# Sequence changes in a nanobody against an RNA ligase domain-containing protein

Target, an RNA ligase domain-containing protein (possibly one domain of it): MEFVPYPKTPRLKRDIVITEKLDGTNAQVVITKDDRLADEHIIAETYTPDGLLMTMRVGSRSRWITPGKTTDNYGFAQWCYENQAELFKLGEGQHFGEWYGQGIQRGYGLDHKRFALFNTARWGRHNPDTPKCCEVVPVLAQCSLVEVDDQLAYFRKHGSRAVPGFMRPEGIIVYHTASKQNFKVLLENDQLPKGLTE

Starting nanobody: QVQLQESGGGLVQAGGSLRLSCAASGYTSGIRSTAWYRQAPGKEREFVAAIGDGDYITYADSVKGRFTISRDNAKNTVYLQMNSLKPEDTAVYYCAARALVRGRLYKYWGQGTQVTVSS

This is the structural model for those sequences.
């Protein structure tokens, strides 16, 4: 029987990034470079100036979606098809975000829907590389973990950053930079199991 | 299946123009994109331009501003308008289409049309 040592316990690093938790539905845009890829999930394709084929697939949290009455998710696939020229600017990769707005969960009082990218390190509202059709989840603070309650109180008082004037946002996401983990903190019923809040 | 036929090639003097056509037949409703390639003697086939679903069009840097790709859906035909032609544009021009057939994308090629640009 081989000896198994007890692992060292790292010190708690407190650096965090806080973003607004948008209440919509999880969505993704997946862009690949390879002219050998072929399946029914591709919703768009284009070529680079050097002739490489780029393909786009889109999805919800758990499945691929396509434009259509029964194959879409709140019209996200159709929106991606219509905005494909801008969305190809994301480049090769898997690009996650929140599809939110009219008719999706709390709706934010919007008359339309928006796609907000999660990767705030790569994309930003003032970054010229960010596709014009995309938003980015609002960065509320870059601070210490000990400040979470103060930041949450400020957010509760001022409402949504994504939709100024909307006063019932869902909560925040705390990204702990050292562990590379996200934690959600809800404004209402954060400590209760979901079934007990009804 | 998709069949593609190029036409409109020929001999032209430098600075002149030609319009190539790529007529598609067969299962044309599945076509997702059509692209033009060219191949000069002794060289590899190179990308020229592509047109896909929606509004997107892509040009190779060497032809941007001189060539225009367009589509006539009623005729199932893609065109390549080639203006300000140069001797280095001399090649066999091929069209290719990517079509969704039973959930898979297949690439179909035309037989090619010769373009010769004299100095």
């Amino acid at each position: 029987m081989e000896f198994v040592p007890y692992p060292k316990t790292p010190r708690l690093k407190r650096d965090i990034v806080i973003t607004e938790k948008l209440d919509g539905t999880n969505a993704q845009v997946v862009i690949t470079k390879d002219d050998r890829l072929a399946d029914e999930h591709i919703i768009a394709e284009t070529y680079t100036p050097d002739g490489l084929l780029m393909t786009m697939r889109v999805g919800s949290r758990s499945r691929w979606i396509t434009p259509g009455k029964t194959t879409d998710n709140y019209g996200f696939a159709q929106w991606c098809y219509e905005n494909q020229a801008e969305l190809f600017k994301l480049g090769e990769g898997q690009h996650f975000g929140e599809w939110y707005g009219q008719g999706i969960q709390r709706g934010y009082g919007l008359d339309h829907k928006r796609f907000a990218l999660f990767n705030t390190a790569r994309w930003g509202r003032h970054n010229p590389d960010t596709p014009k059709c995309c938003e980015v989840v609002p960065v509320l603070a870059q601070c210490s973990l000990v400040e979470v309650d103060d930041q949450l109180a400020y957010f509760r008082k001022h409402g949504s950053r994504a939709v100024p004037g909307f006063m019932r946002p869902e909560g925040i996401i705390v990204y702990h930079t050292a562990s590379k983990q996200n934690f959600k903190v809800l404004l209402e019923n954060d400590q209760l199991p979901k079934g007990l809040t009804e | 299946q998709v069949q593609l036929q190029e036409s409109g090639g020929g001999l032209v003097q430098a600075g002149g123009s030609l319009r190539l056509s790529c007529a598609a037949s067969g299962y044309t409703s599945g076509i997702r994109s059509t692209a033009w390639y060219r191949q000069a003697p002794g060289k590899e086939r190179e990308f020229v331009a592509a047109i896909g679903d929606g509004d997107y069009i892509t040009y190779a840097d060497s032809v941007k501003g001189r060539f225009t790709i367009s589509r006539d859906n009623a005729k199932n035909t893609v065109y390549l308008q080639m203006n300000s032609l140069k001797p280095e544009d001399t090649a066999v021009y091929y069209c290719a289409a990517r079509a969704l057939v039973r959930g898979r994308l297949y690439k179909y090629w035309g037989q090619g049309t010769q373009v010769t640009v004299s100095s």

The site on the target runs from an acidic loop (Leu37 to Ile42), along a strand carrying Glu45, Thr46 and Tyr47, into a turn at Pro49. Beside it lies a helical stretch from Tyr81 to Phe88. Residues are numbered sequentially along each chain, without an antibody numbering scheme.

All structures and all effects of sequence changes here are computed predictions, and none is measured. Each candidate is made from, and compared with, the best design so far, called the parent.

## R32I

Q: Arg32 in the binder's CDR1 hydrogen-bonds to the backbone of target Ile42. What happens with isoleucine there?

A: Computed binding goes down sharply, and no reliable pose emerges. An isoleucine side chain cannot donate that hydrogen bond, and losing a positive charge near an acidic surface probably hurts too.

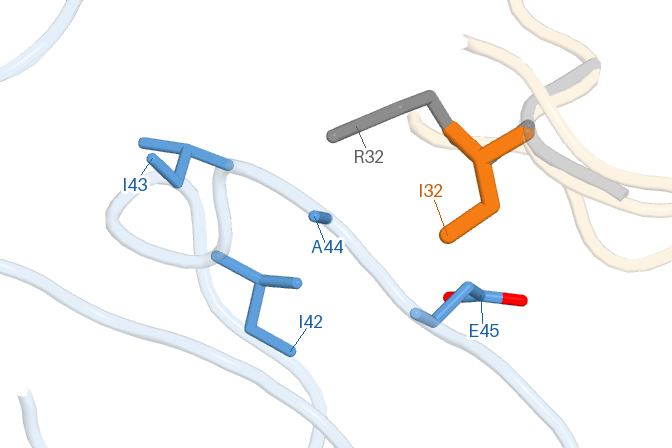
R32I is laid onto the parent's pose near target Ile42 and Glu45, with the old side chain gray, the new one orange and target residues blue. Here and below, any dashes link polar atoms that lie close in one sampled model; the discussion ignores those that don't recur across predictions.

## D53W and R98L

Q: Asp53 in CDR2 rests against target Tyr81. Arg98 in CDR3 forms a salt bridge with target Glu45 and touches target Leu53. How do tryptophan and leucine fare in their places?

A: The candidate is expected to be a weaker binder, and its placement is uncertain. Loss of the salt bridge is a plausible cause, though the two changes cannot be separated.

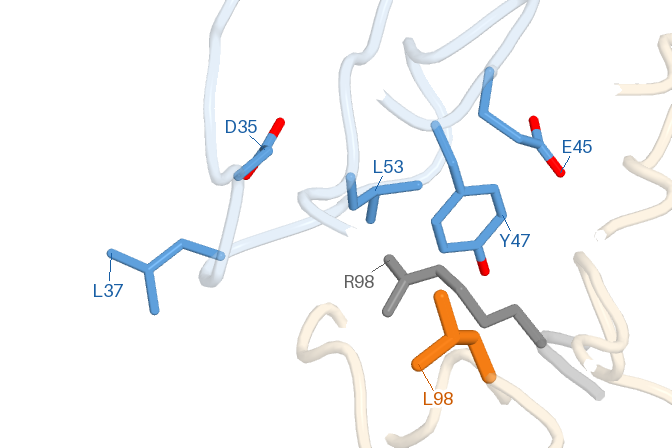
R98L is shown with target Glu45, Tyr47 and Leu53.

## R98Y

Q: Can tyrosine stand in for the binder's Arg98 against target Glu45 and Leu53?

A: Computed binding falls a long way, with no dependable pose. Tyrosine offers bulk and a hydroxyl but no charge, which suggests that pairing with target Glu45 matters more than filling the space.

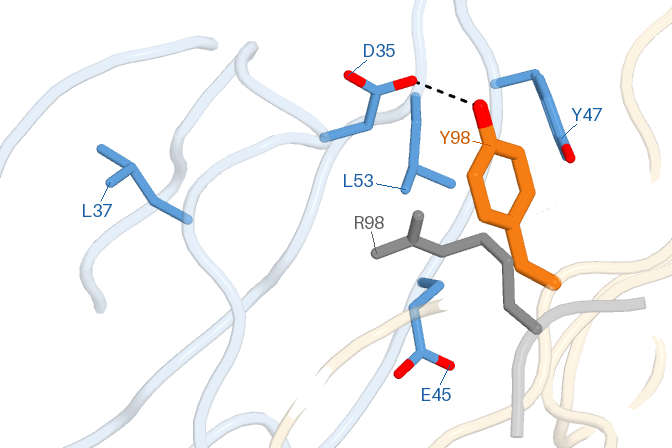
R98Y is shown among target Asp35, Glu45 and Leu53.

## R32F and L100Y

Q: The binder's Arg32 bonds to the backbone of target Ile42, and Leu100 in CDR3 lies against target Glu40. What if both become aromatic?

A: A much weaker binder is expected, and the complex is not modelled with confidence. This fits a need for Arg32, although Tyr100 may contribute.

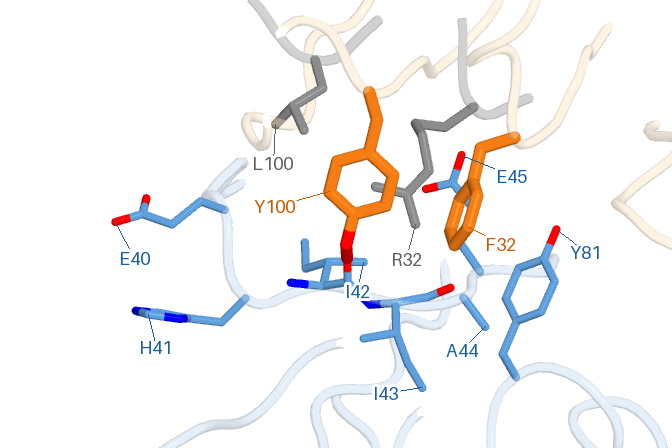
R32F and L100Y are shown with target Glu40 through Glu45.

## T58S

Q: Thr58 in CDR2 hydrogen-bonds to target Thr46 and the backbone of target Tyr47, while nestling against the target from Tyr47 to Pro49. What does serine do here?

A: Computed binding goes down, and the pose becomes uncertain. Serine keeps the hydroxyl but lacks the methyl group, which may supply packing and orient the hydroxyl in this parent.

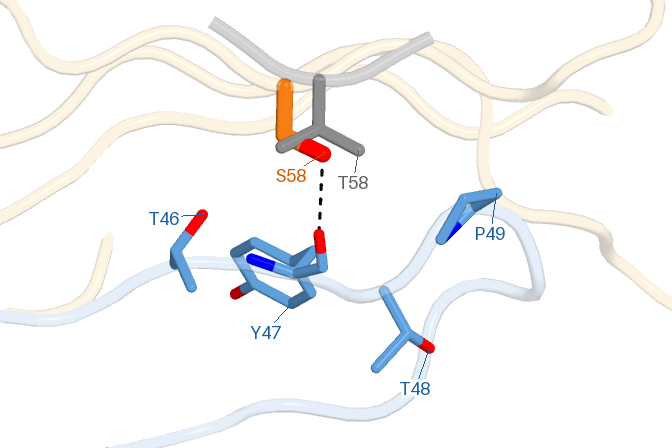
T58S is shown beside target Thr46 through Pro49.

## L100G

Q: The binder's Leu100 touches target Glu40. What follows when glycine removes its side chain?

A: Computed binding is about level, and the parent stays. Gly100 makes no lasting target contact, while the binder's framework Phe47 gains one with target Pro49. The leucine apparently contributes little.

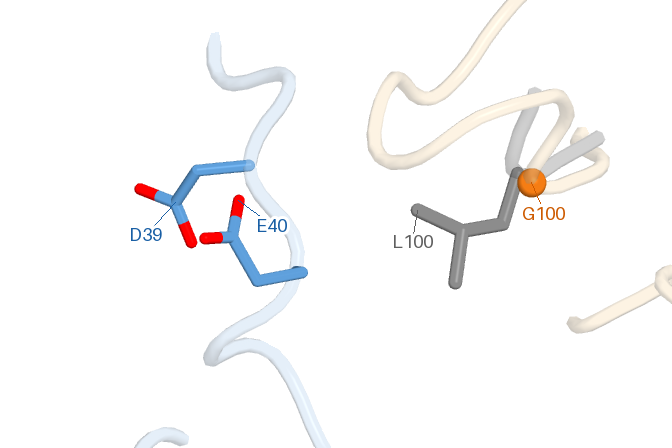
L100G is shown near target Asp39 and Glu40.

## A50V

Q: Ala50 in CDR2 sits against target Tyr47. How does the larger valine compare?

A: Computed binding drops steeply, leaving no trustworthy pose. The space beside the tyrosine probably fits a methyl group but not a branched side chain.

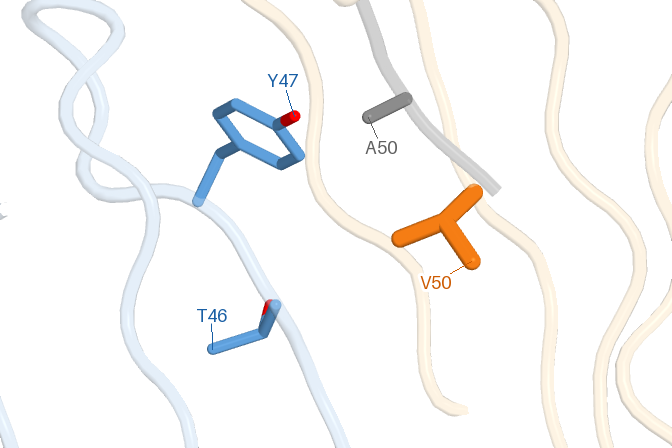
A50V is shown with target Thr46 and Tyr47.

## R32P

Q: What happens when proline replaces the binder's Arg32, the hydrogen-bond partner of the target's Ile42 backbone?

A: This candidate is expected to bind more weakly, and it cannot be placed reliably. Like isoleucine, proline lacks both the charge and the donor. The contacts do not explain why it costs less.

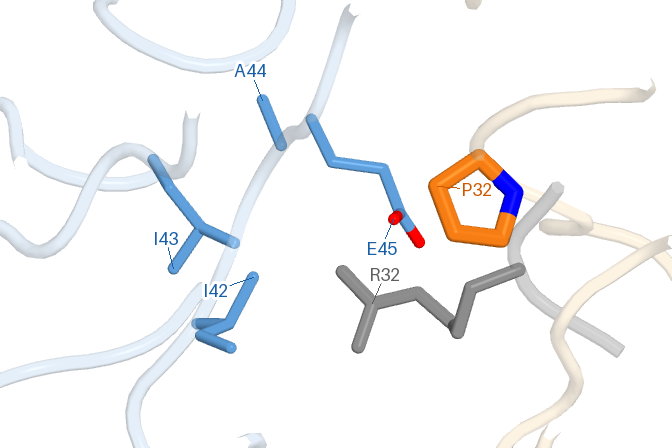
R32P is shown beside target Ile42 through Glu45.

## A50V and Y56N

Q: In CDR2, Ala50 touches target Tyr47, and Tyr56 lies against target Thr46 and Gln84. What comes of pairing valine at 50 with asparagine at 56?

A: Computed binding goes far down, with no convincing pose. A50V alone causes a large drop, so little can be inferred about Asn56.

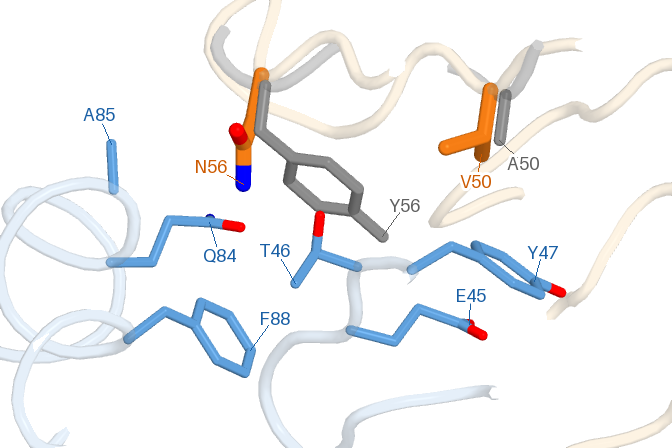
A50V and Y56N are shown with target Thr46, Tyr47 and Gln84.

## L105I

Q: Leu105 in CDR3 touches target Ala38. Does its isomer, isoleucine, behave differently?

A: Computed binding goes up, and this candidate becomes the parent. Ile105 touches both Ala38 and Ile42 of the target, although the binder's Gly54 loses a backbone hydrogen bond to target Tyr81. Branching nearer the backbone seems to suit this small nonpolar patch in the acidic loop.

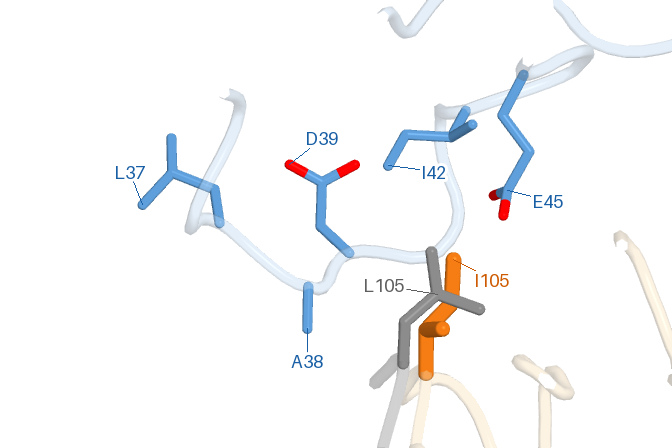
L105I is shown with target Leu37, Ala38 and Ile42.

## D53V and T58I

Q: In this parent, Asp53 touches and hydrogen-bonds to target Tyr81, while Thr58 bonds to target Thr46 and Tyr47. How do valine and isoleucine fare there?

A: A far weaker binder is predicted, without a settled pose. Neither new side chain can form hydrogen bonds, a likely reason, but the share of each is unknown.

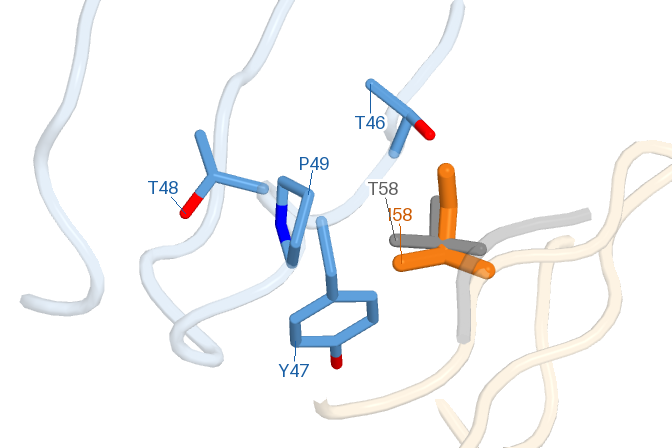
T58I is shown beside target Thr46 through Pro49.

## Y56S and T58S

Q: The binder's Tyr56 now rests on target Gln84 and Ala85, and its Thr58 contacts target Thr46 through Pro49. What if both become serine?

A: Computed binding holds roughly steady, so the parent is kept. Ser58 preserves the hydrogen bonds but loses contact with target Thr48 and Pro49. Ser56 bonds to the backbone of target Glu45, and Ile105 gains a backbone bond with target Ala38. Since T58S alone lowers computed binding in the earlier parent, these new bonds may offset the lost packing.

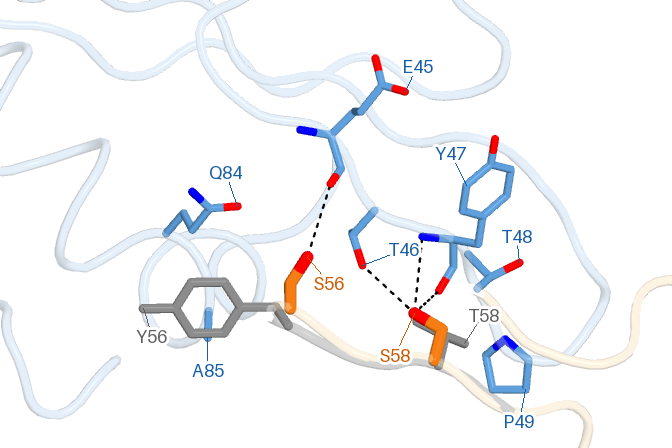
Y56S and T58S are shown with target Glu45 through Pro49, Gln84 and Ala85.

## R32Y and Y56F

Q: The binder's Arg32 bonds to the backbone of target Ile42 and touches target Glu45, while its Tyr56 meets target Gln84 and Ala85. What do tyrosine at 32 and phenylalanine at 56 bring?

A: Computed binding falls heavily, and the pose is unreliable. Every candidate lacking Arg32 has lost ground, making R32Y the likelier cause, though Y56F is not tested alone.

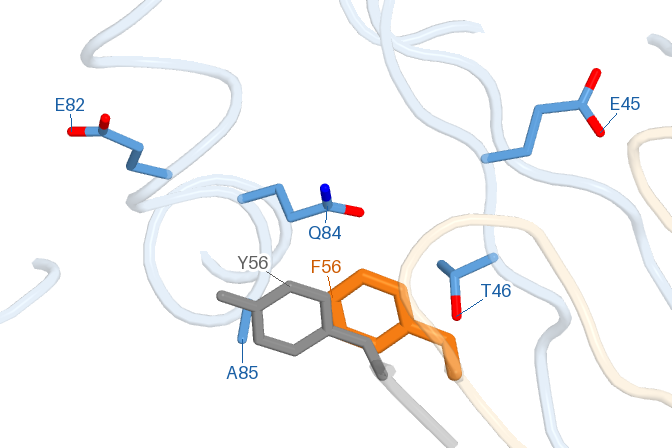
Y56F is shown near target Thr46, Gln84 and Ala85.

## Y56L

Q: How does leucine compare with the binder's Tyr56, which lies against target Gln84 and Ala85?

A: The candidate is expected to be a much stronger binder and becomes the parent. Leu56 contacts target Thr46, Ala85 and Phe88, spanning strand and helix. A compact nonpolar side chain probably fits between them better than a long, flat tyrosine.

Elsewhere in the binder, Ser33 gains contact with target Tyr47, and Ile105 forms a backbone hydrogen bond with target Ala38. Ala35 loses touch with target Tyr47, as does Leu100 with target Glu40.

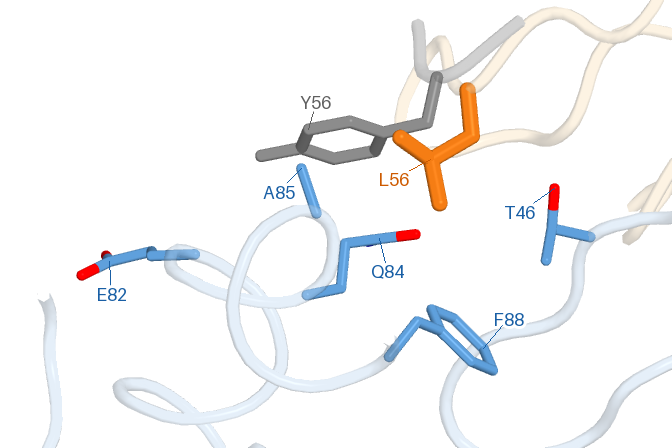
Y56L is shown with target Thr46, Ala85 and Phe88.

## S33A and G54E

Q: Ser33 in CDR1 touches and hydrogen-bonds to target Glu45 and Tyr47. Gly54 in CDR2 only grazes target Tyr81 and Gln84. What happens with alanine at 33 and glutamate at 54?

A: Computed binding goes down by a large margin. Ala33 hardly reaches the serine's partners, while Glu54 settles against target Tyr81 and Gln84. The binder's Asp53 gains a hydrogen bond to target Tyr81, but its Arg32 loses contact with target Glu45, its Phe47 with target Asp50, and its Ile105 gives up the backbone bond to target Ala38.

The missing hydroxyl is a likely cause, though extra negative charge facing an acidic target could also matter.

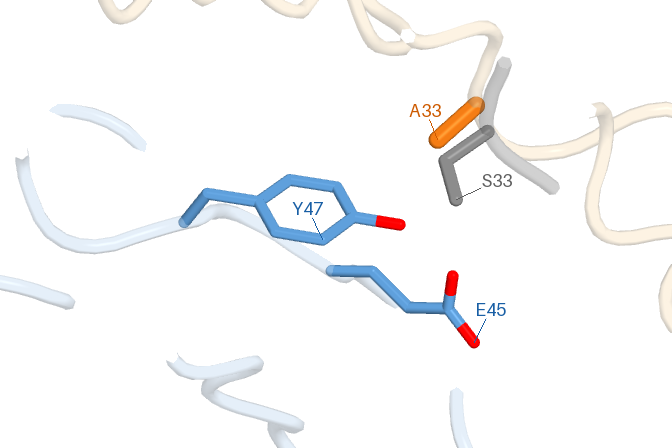
S33A is shown with target Glu45 and Tyr47.

## G52N and G103R

Q: Gly52 in CDR2 scarcely meets target Glu45, and Gly103 in CDR3 just brushes target Glu40. What do asparagine at 52 and arginine at 103 do?

A: Computed binding rises, and both changes pass into the parent. Asn52 hydrogen-bonds to the target's Glu45 backbone and Gln84. Arg103 lies against target Glu40 and forms a salt bridge with it. The binder's Asp53 also gains a bond to target Tyr81 and its Leu100 regains target Glu40, while its Ser33 packs less closely against target Tyr47.

Both new side chains appear to supply polar partners where glycine offers little, and neither can be credited alone.

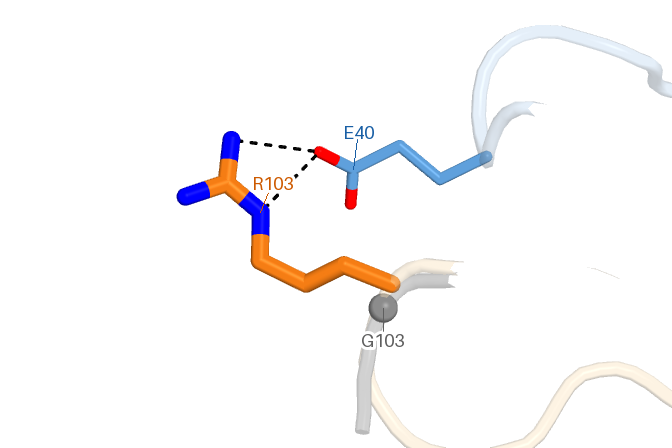
G103R is shown with target Glu40.

## R103N and R104W

Q: In CDR3, Arg103 pairs with target Glu40, and Arg104 only skims target Leu37 and Ala38. What results from asparagine at 103 and tryptophan at 104?

A: Computed binding is essentially unchanged, and the parent stays. Asn103 lacks the salt bridge but still touches target Glu40 and makes a backbone-to-backbone hydrogen bond with it. Trp104 spreads over target Leu37, Ala38 and Asp39. The new contacts may balance the loss, or this salt bridge may be worth little.

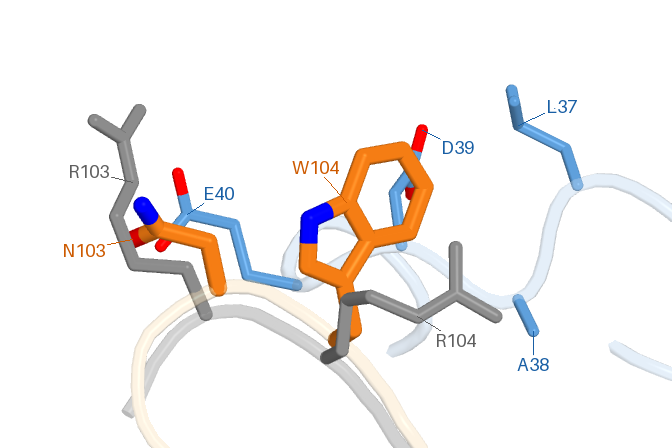
R103N and R104W are shown beside target Leu37 through Glu40.

## The final design: G52N, Y56L, G103R and L105I

The top-ranked design is the candidate that adds G52N and G103R to L105I and Y56L. It is expected to be a much stronger binder than the start, and its interface is predicted with confidence.

Final sequence: QVQLQESGGGLVQAGGSLRLSCAASGYTSGIRSTAWYRQAPGKEREFVAAINDGDLITYADSVKGRFTISRDNAKNTVYLQMNSLKPEDTAVYYCAARALVRRRIYKYWGQGTQVTVSS

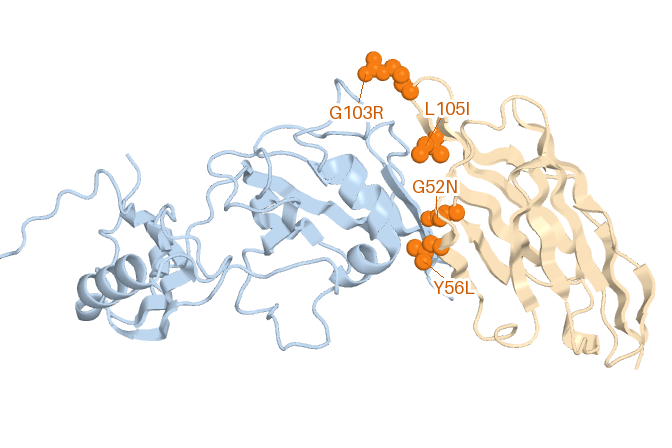
The whole final complex is shown with the target pale blue, the binder pale orange and the side chains that differ from the start as orange spheres.

## What this target wants from a binder

The predictions favor positive charge and hydrogen-bond donors around target Glu45. The binder's Arg98 supplies a salt bridge, its Ser33 a hydroxyl, and its Arg32 a bond to the nearby backbone of target Ile42. Around target Tyr47, they favor a small alanine at binder position 50 and threonine at 58, which offers both a hydroxyl and a methyl group. The binder's Ala35 and Phe47 also pack there, but are not varied.

Modest nonpolar side chains of suitable shape are favored on either side. Leucine at binder position 56, between the target's strand and helix, gives the clearest predicted gain, and isoleucine at 105 suits target Ala38 and Ile42. The binder's Asn52 and Arg103 are favored as a pair, while its positions 100, 103 and 104 show some tolerance.

The predictions argue against uncharged replacements for the binder's Arg32 or Arg98, and against added bulk at position 50. They also caution against nonpolar replacements at 33, 53 and 58, although that evidence comes from paired changes.